# Antibody mutations against a Blastopirellula leucine-rich repeat protein

The target is a Blastopirellula protein annotated as "Leucine Rich repeats (2 copies)".

Target sequence: MPDADPTELIDTLRQLGAKLRLRKSGRLHTVDFSPCGAAITEEHLALLDAAQKLEELDLSGTSVTDVGVERLVAYKGLKLLTLTGSQVSADGVKLLRKRMIGCRIVFLETR

Starting antibody Fv, numbered sequentially along each chain: VH: QVQLVQSGAEVKKPGASVKVSCKAFGYFFWIEFMHWVRQAPGQGLEWVGWIFPGAGKTNYAQKFQGRVTMTRDTSISTAYMELSRLRSDDTAVYYCARKEPTKRALDIWGQGTMVTVSS VL: DIQMTQSPSSVSASVGDRVTIACRASESISKFVNWYQQRPGKAPQLLIYAASTLESGVPSRFSGSGSGTDFTLTINSLQPEDFATYYCQQYYGATGTFGGGTKLEIK

Predicted structure:
Amino acid sequence: MPDADPTELIDTLRQLGAKLRLRKSGRLHTVDFSPCGAAITEEHLALLDAAQKLEELDLSGTSVTDVGVERLVAYKGLKLLTLTGSQVSADGVKLLRKRMIGCRIVFLETR
Amino acid sequence: QVQLVQSGAEVKKPGASVKVSCKAFGYFFWIEFMHWVRQAPGQGLEWVGWIFPGAGKTNYAQKFQGRVTMTRDTSISTAYMELSRLRSDDTAVYYCARKEPTKRALDIWGQGTMVTVSS
Amino acid sequence: DIQMTQSPSSVSASVGDRVTIACRASESISKFVNWYQQRPGKAPQLLIYAASTLESGVPSRFSGSGSGTDFTLTINSLQPEDFATYYCQQYYGATGTFGGGTKLEIK
Repeated sequence: MPDADPTELIDTLRQLGAKLRLRKSGRLHTVDFSPCGAAITEEHLALLDAAQKLEELDLSGTSVTDVGVERLVAYKGLKLLTLTGSQVSADGVKLLRKRMIGCRIVFLETR
Repeated sequence: QVQLVQSGAEVKKPGASVKVSCKAFGYFFWIEFMHWVRQAPGQGLEWVGWIFPGAGKTNYAQKFQGRVTMTRDTSISTAYMELSRLRSDDTAVYYCARKEPTKRALDIWGQGTMVTVSS
Repeated sequence: DIQMTQSPSSVSASVGDRVTIACRASESISKFVNWYQQRPGKAPQLLIYAASTLESGVPSRFSGSGSGTDFTLTINSLQPEDFATYYCQQYYGATGTFGGGTKLEIK
């Protein structure tokens, strides 16, 4: 059997209010924290260390700051990262774009 | 109401281990970070680490790496902190505290557990 | 690591006095500073979060201010129950570092 991501991880992310997309293997494809809003911080990103093949991450409207950049750059398989309305600075986004080759970074101004 | 109730005081000899428990009431233990903070007699607050009960993920202060283990039992809403190879300077009150995520703050604290390490 | 330098380490004051306690972060932390009160023999209690927002049930004589690196806690018209030790805490990073504490003693 393919190795699924831990059931505890999946359940925890759902309890937080995240929207998830799973592959047939049971591995996370997408974690969307945007419904959770300001309650999501850099500490919650540590939960994703157990995700084996995470491809898309939406942090829109969350409280994630530039402190989270170092952890984000560690997610090598990530192909889409949405940061619109987070607390990541323009400089943090520049660093992410430089470091995360092959990952599209969405950071839209909302005014 | 929301509260955290800790296990009772412990007296240990140097080299031993101690395991302190923290039982949560009145909130969803599964999804809230639990922090451990200690305070030596007459001293300030010192962060030990956190556990996220839903996934069991932990993060420890560098000073305690290799000596501290944080675990939980979600079926009884209880967190644990175990500190090994105790020294006399580990004598302290050990607190558990819930981090409320929108405040980014430790809004509910346990009553504390005194751990005395003496020869 | 972000260091929090709290001053003064102790202060003596009388009931009715105004007291200000300072906390300085080693780098900018926006408004991610909390203040805790610890009465003798008791666990700490959250007093202020996000630099200036009072926790529910905290009397209005307490106030917090600051942003970036310099933060203050002010107590107007001290009451007998306010004689305690006060701690700032940064929570900009994942770990959360406390200041050294300020013991507020009765004169």

Every structure and binding outcome here comes from computational prediction, and none has been measured.

## Trial 1: VH F33M

The VH F33M variant, set against the starting design, is predicted to be a weaker binder. In CDR-H1, F33 rests against the target's helical residues E43 and H44. With methionine, the complex cannot be modelled reliably, perhaps because a flexible chain is a poor substitute for a flat ring. The starting design remains the template, the best design so far and the base for the next mutation.

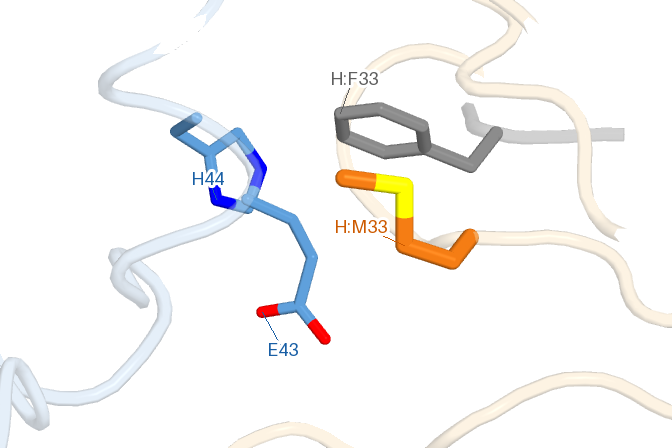
VH F33M, with the old side chain in gray, the new one in orange and target residues E43 and H44 in blue. Each close-up shows one of several predicted models, with close polar atoms joined by dashes; the description keeps to bonds found in a majority of the models.

## Trial 2: VL Y92Q

The VL Y92Q variant is predicted to bind about as strongly as the template. This CDR-L3 tyrosine lies against target T65 and V67, whereas glutamine finds no lasting partner. Elsewhere, VH F28 loses its contact with target Q15. Neither aromatic contact seems essential, but without a gain the template is unchanged.

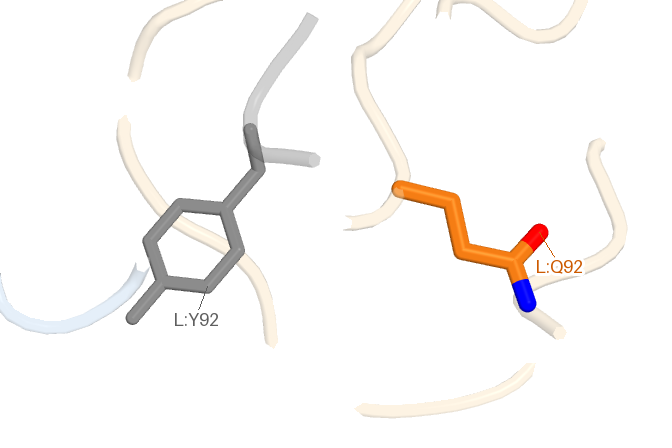
VL Y92Q, with the old binder overlaid on the new pose and no target residue near enough to draw.

## Trial 3: VH R104P

If VH R104P is engineered into the antibody, the target is expected to find it a looser partner. From CDR-H3, R104 leans on target T41, forms a salt bridge with E42 and hydrogen-bonds to the backbone of S63. Proline has no charge or hydrogen-bond donor, and it also constrains the loop. The variant's placement is uncertain, and arginine stays.

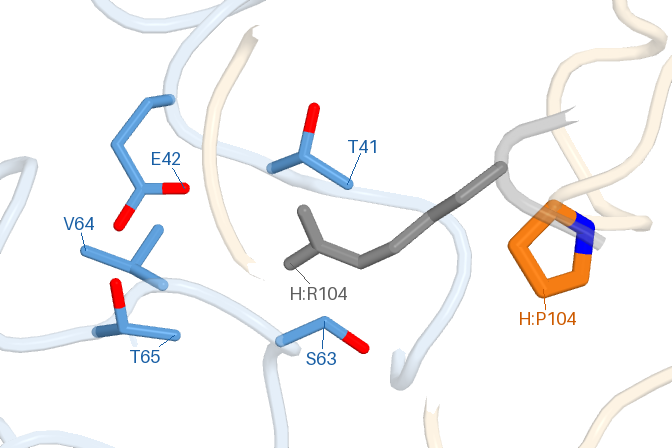
VH R104P beside target T41, E42, S63, V64 and T65.

## Trial 4: VH F52P

VH F52P appears to impair predicted binding. F52, in CDR-H2, covers target T12, L16 and L47, a largely hydrophobic helical patch well suited to a phenyl ring. No dependable binding geometry emerges for the variant. Proline may leave the patch exposed, distort the loop, or both, and the template keeps F52.

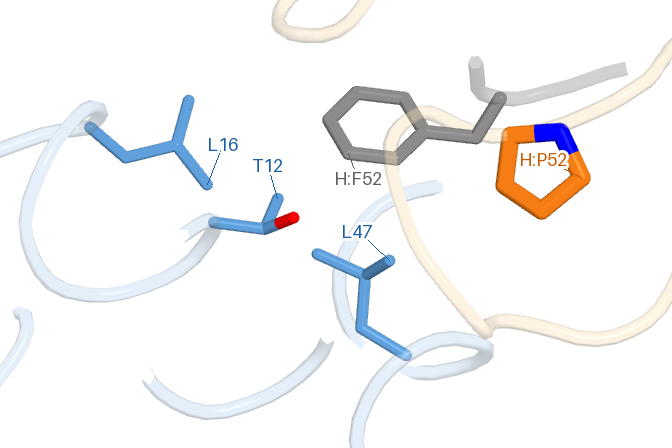
VH F52P with target T12, L16 and L47.

## Trial 5: VH R104D

With VH R104D, the modelled interaction suffers. Aspartate is much shorter than arginine, cannot donate the hydrogen bond to target S63, and would bring a negative charge toward E42. The complex is again too uncertain to read. Because uncharged proline also does worse, losing arginine's interactions is a simpler explanation than repulsion alone. R104 stays.

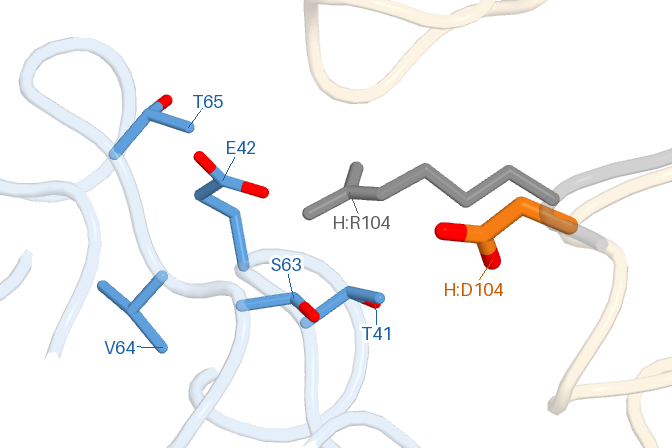
VH R104D overlaid on the earlier design's pose, near target T41, E42 and S63 to T65.

## Trial 6: VH F33D + VH W50M

Compared with the template, VH F33D + VH W50M is a weaker binder in the prediction. The pair removes the F33 ring from target E43 and H44, and the CDR-H2 tryptophan from A46. Aspartate would also sit near acidic E43. These are plausible costs, but the variant has no trustworthy pose and the two effects cannot be separated. Neither mutation is kept.

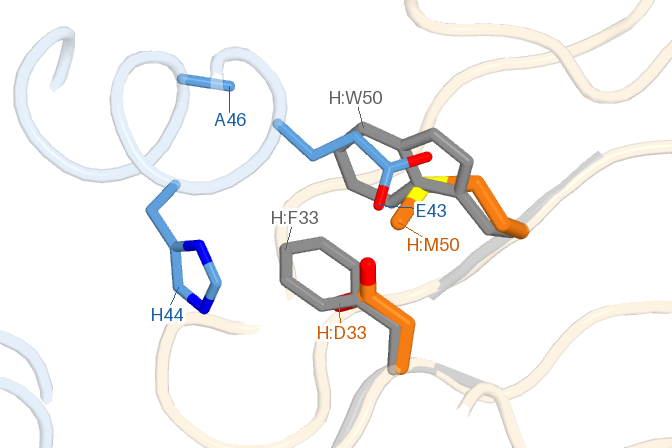
VH F33D + VH W50M superimposed on the earlier design's pose, with target E43, H44 and A46.

## Trial 7: VH T102W

For VH T102W, computed binding is weaker than the template's. This small CDR-H3 residue sits against A39 in a target loop. Tryptophan may be too bulky for so close an approach, although the variant's position is too doubtful to confirm a clash. Threonine remains.

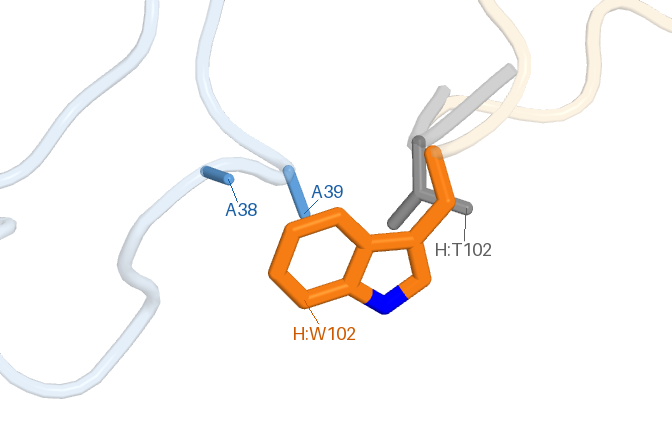
VH T102W placed on the earlier design's pose, next to target A38 and A39.

## Trial 8: VL Y91W

Put VL Y91W into the antibody, and the target is predicted to hold it about as tightly as before. Y91, in CDR-L3, both rests against target E43 and hydrogen-bonds to it. Tryptophan loses the packing but keeps a hydrogen bond, suggesting that either aromatic donor can serve this glutamate. The template retains tyrosine.

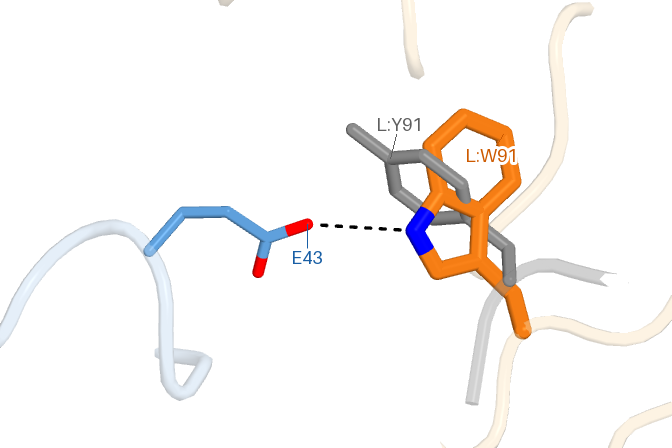
VL Y91W alongside target E43.

## Trial 9: VH F28N

VH F28N appears to improve modelled binding. The CDR-H1 phenylalanine lies against target Q15, while asparagine only grazes it, so the contacts do not explain the gain. One possibility is that a small polar residue suits this polar spot better than a hydrophobic ring does. F28N joins the template.

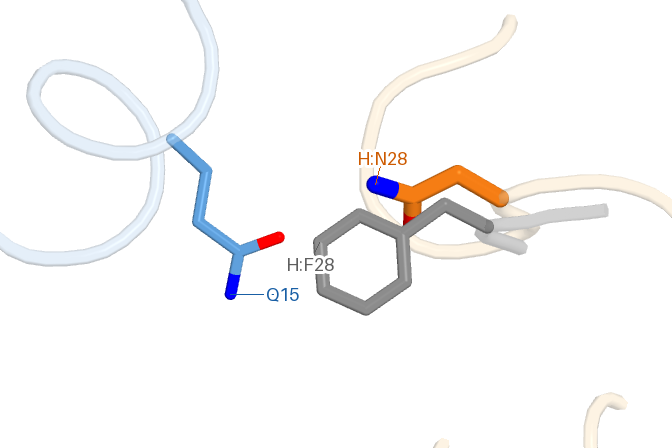
VH F28N near target Q15.

## Trial 10: VH I31L + VH P101N

With VH I31L + VH P101N, the predicted interaction benefits. In CDR-H1, leucine meets target Q15 and L16, as isoleucine does in the template. In CDR-H3, proline only brushes target A39 and T41, whereas asparagine settles against A39 and H44. VH W30 also gains a hydrogen bond to target Q15, while the VH A55 backbone loses one to T12.

The closer fit at VH 101 is an appealing explanation, but neither mutation is tested alone. Both are carried forward.

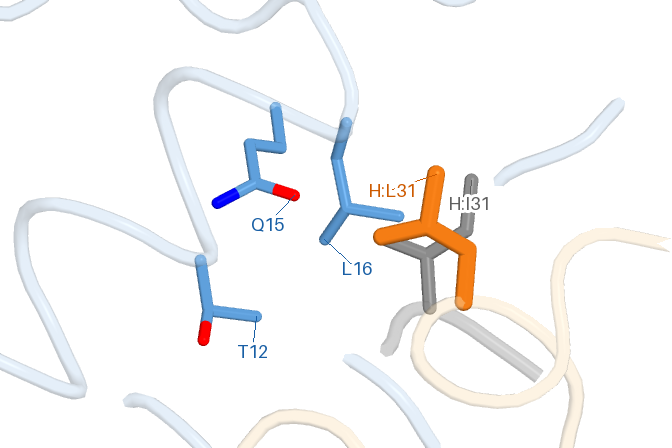
VH I31L with target T12, Q15 and L16.

## Trial 11: VH L31N

Set against the new template, VH L31N is predicted to be a roughly equivalent binder. Asparagine stays against target L16 and trades leucine's packing with Q15 for a hydrogen bond to that residue's backbone. VH A55 gains contact with target T12, and VH W30 loses its hydrogen bond to Q15. These exchanges may cancel out, and leucine stays.

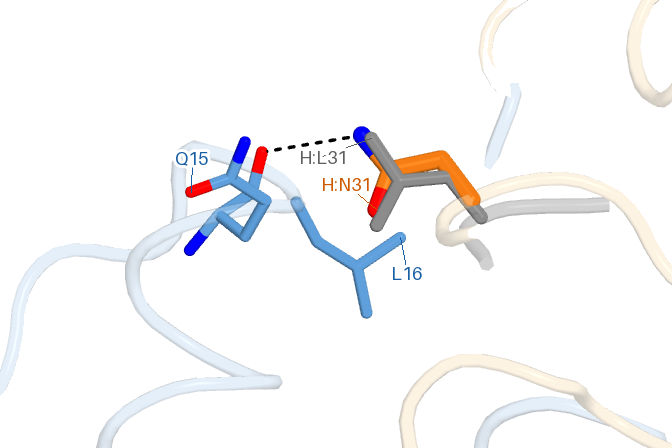
VH L31N beside target Q15 and L16.

## Trial 12: VH F33L + VL Y91R

The VH F33L + VL Y91R variant is computed to bind less strongly than the template. Leucine still reaches target E43 but loses H44, and arginine replaces tyrosine's hydrogen bond and packing with a salt bridge to E43.

Neighbouring contacts shift too. Target H44 gains a hydrogen bond with the VH L31 backbone and contact with VH F52. Meanwhile, VH L31 leaves target Q15, VH F52 leaves T12, and VH K57 loses its salt bridge to D49. The added charge pair seems not to pay for this rearrangement, though neither mutation can be blamed alone. Both are dropped.

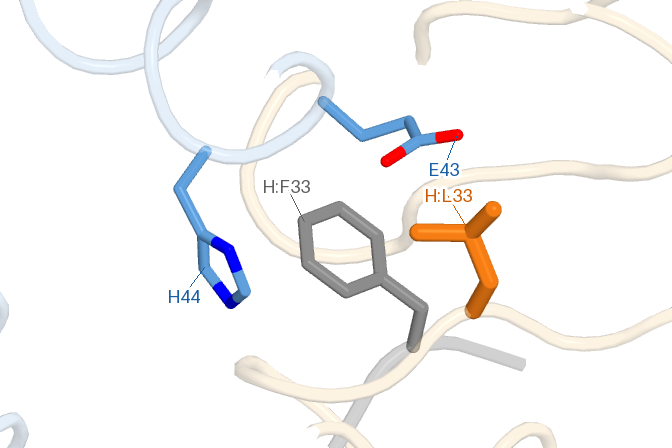
VH F33L with target E43 and H44.

## Trial 13: VL G93N

If VL G93N is introduced, the antibody is expected to become a looser partner. The CDR-L3 glycine just skims target E42, E43 and V67. Asparagine makes fuller contact with V67, but VH K99 loses its hydrogen bond to target T41. Glycine's small size or backbone freedom may help the neighbouring loops sit well, and it stays in the template.

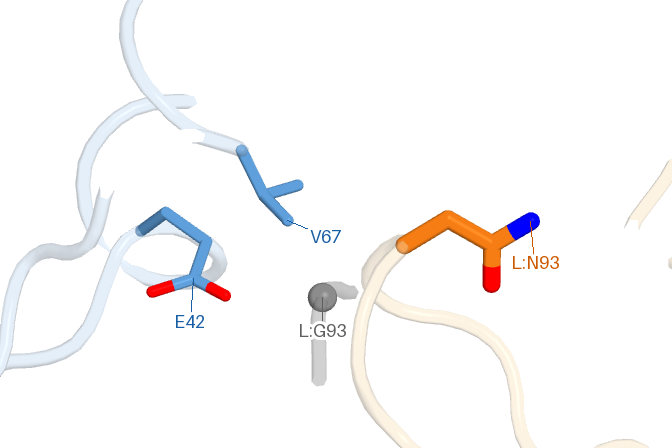
VL G93N near target E42 and V67.

## Trial 14: VH W30N

VH W30N appears to strengthen computed binding. The CDR-H1 tryptophan lies against target Q15 and hydrogen-bonds to it, while asparagine makes no consistent target contact. The contacts therefore cannot account for the result. As at VH 28, a small polar side chain may suit this loop better than a large aromatic one. W30N enters the template.

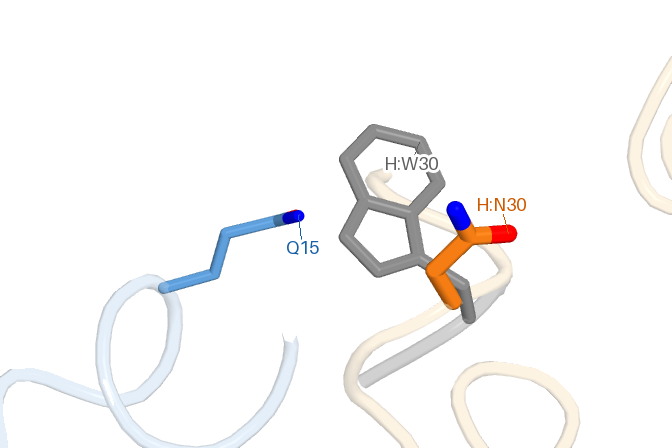
VH W30N with target Q15.

## Trial 15: VL Y92S + VL A94Y

With VL Y92S + VL A94Y, the modelled interaction improves. Serine gives up tyrosine's hold on target T65 and V67, keeping only a glancing contact with V67. Further along CDR-L3, alanine hardly reaches target E43, but the new tyrosine spreads across E42, E43 and R71 and hydrogen-bonds to R71.

A broad ring with a polar tip plausibly suits these long, charged side chains. The earlier VL Y92Q result suggests that the old ring is dispensable, though serine could contribute a benefit of its own. The pair is carried forward.

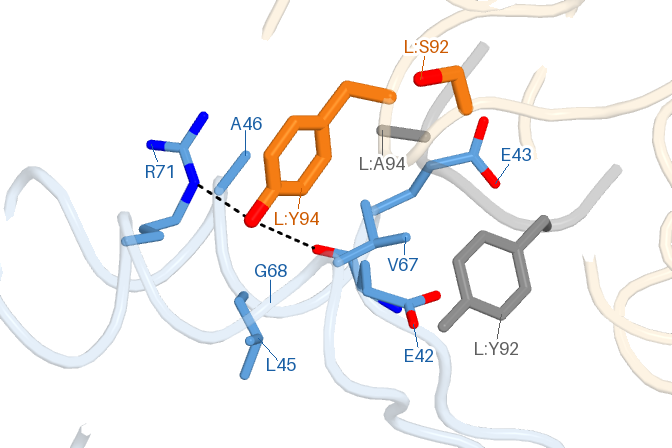
VL Y92S + VL A94Y among target residues including E42, E43, V67 and R71.

## Trial 16: VH F52V + VL Y94K

Against this template, VH F52V + VL Y94K is predicted to be a weaker binder. Valine keeps contact with target L47 but misses T12 and L16. Lysine only brushes target E43, losing tyrosine's packing and its hydrogen bond to R71, whose positive charge may repel it. The VH A55 backbone gains a hydrogen bond to target T12, and VH K57 loses contact with L47. Either mutation could be responsible, and neither is kept.

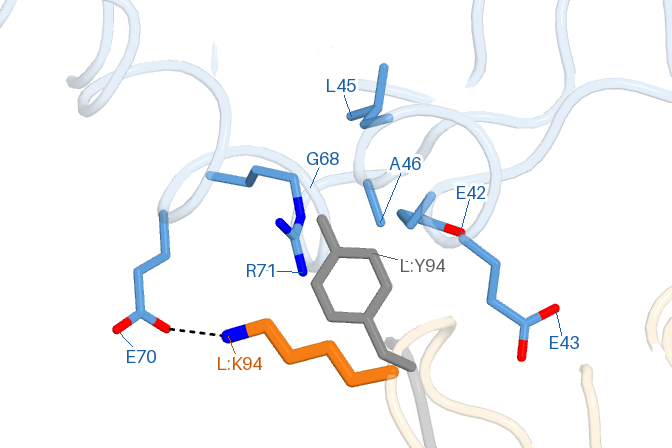
VL Y94K with target residues including E42, E43, E70 and R71.

## The resulting design

The best design is the template from trial 15, which is predicted to bind far better than the start. It carries VH F28N + W30N + I31L + P101N and VL Y92S + A94Y.

Final sequence: VH: QVQLVQSGAEVKKPGASVKVSCKAFGYNFNLEFMHWVRQAPGQGLEWVGWIFPGAGKTNYAQKFQGRVTMTRDTSISTAYMELSRLRSDDTAVYYCARKENTKRALDIWGQGTMVTVSS VL: DIQMTQSPSSVSASVGDRVTIACRASESISKFVNWYQQRPGKAPQLLIYAASTLESGVPSRFSGSGSGTDFTLTINSLQPEDFATYYCQQYSGYTGTFGGGTKLEIK

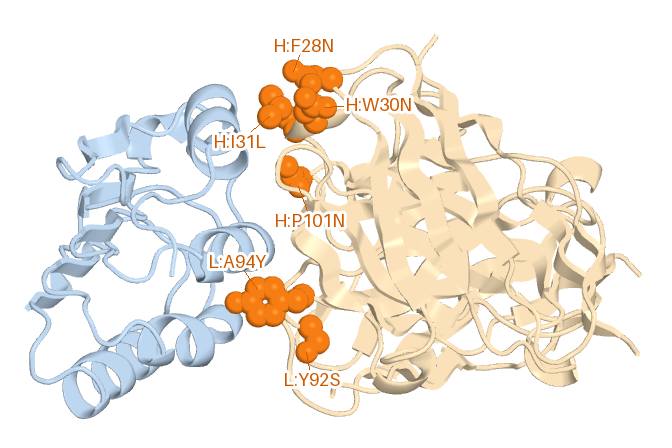
The whole final complex, with the target in pale blue, the antibody in pale orange and side chains that differ from the start as orange spheres.

## What this target wants from a binder

The predictions favor aromatic side chains against the target's helices. In the confidently modelled final complex, VH F52 covers target T12, L16 and L47, VH F33 meets E43 and H44, and VH W50 rests against and hydrogen-bonds to E43. VL Y94, favored together with VL S92, spans target E42, E43 and R71.

They also favor positive charges placed to meet the target's acids. VH R104 pairs with target E42 and tolerates neither replacement tried. VH K99, K57 and the framework residue R72 pair with target E43, D49 and E8 respectively, although no trial tests them directly.

Elsewhere, modest side chains are preferred. VH N101 and T102 fit against the target loop around A39, with N101 also hydrogen-bonding to H44. Asparagine does better than the original aromatics at VH 28 and 30 despite making less contact, and VH 31 accepts leucine or asparagine beside target Q15 and L16. VL 91 accepts tyrosine or tryptophan as a donor to target E43.

The predictions argue against giving up the rings at VH 33 and 52 or the arginine at VH 104, and against adding bulk at VH 102 or VL 93. Extra positive charge is no guarantee either, since both double mutants that add it near target E43 while removing aromatic rings are predicted to bind more weakly.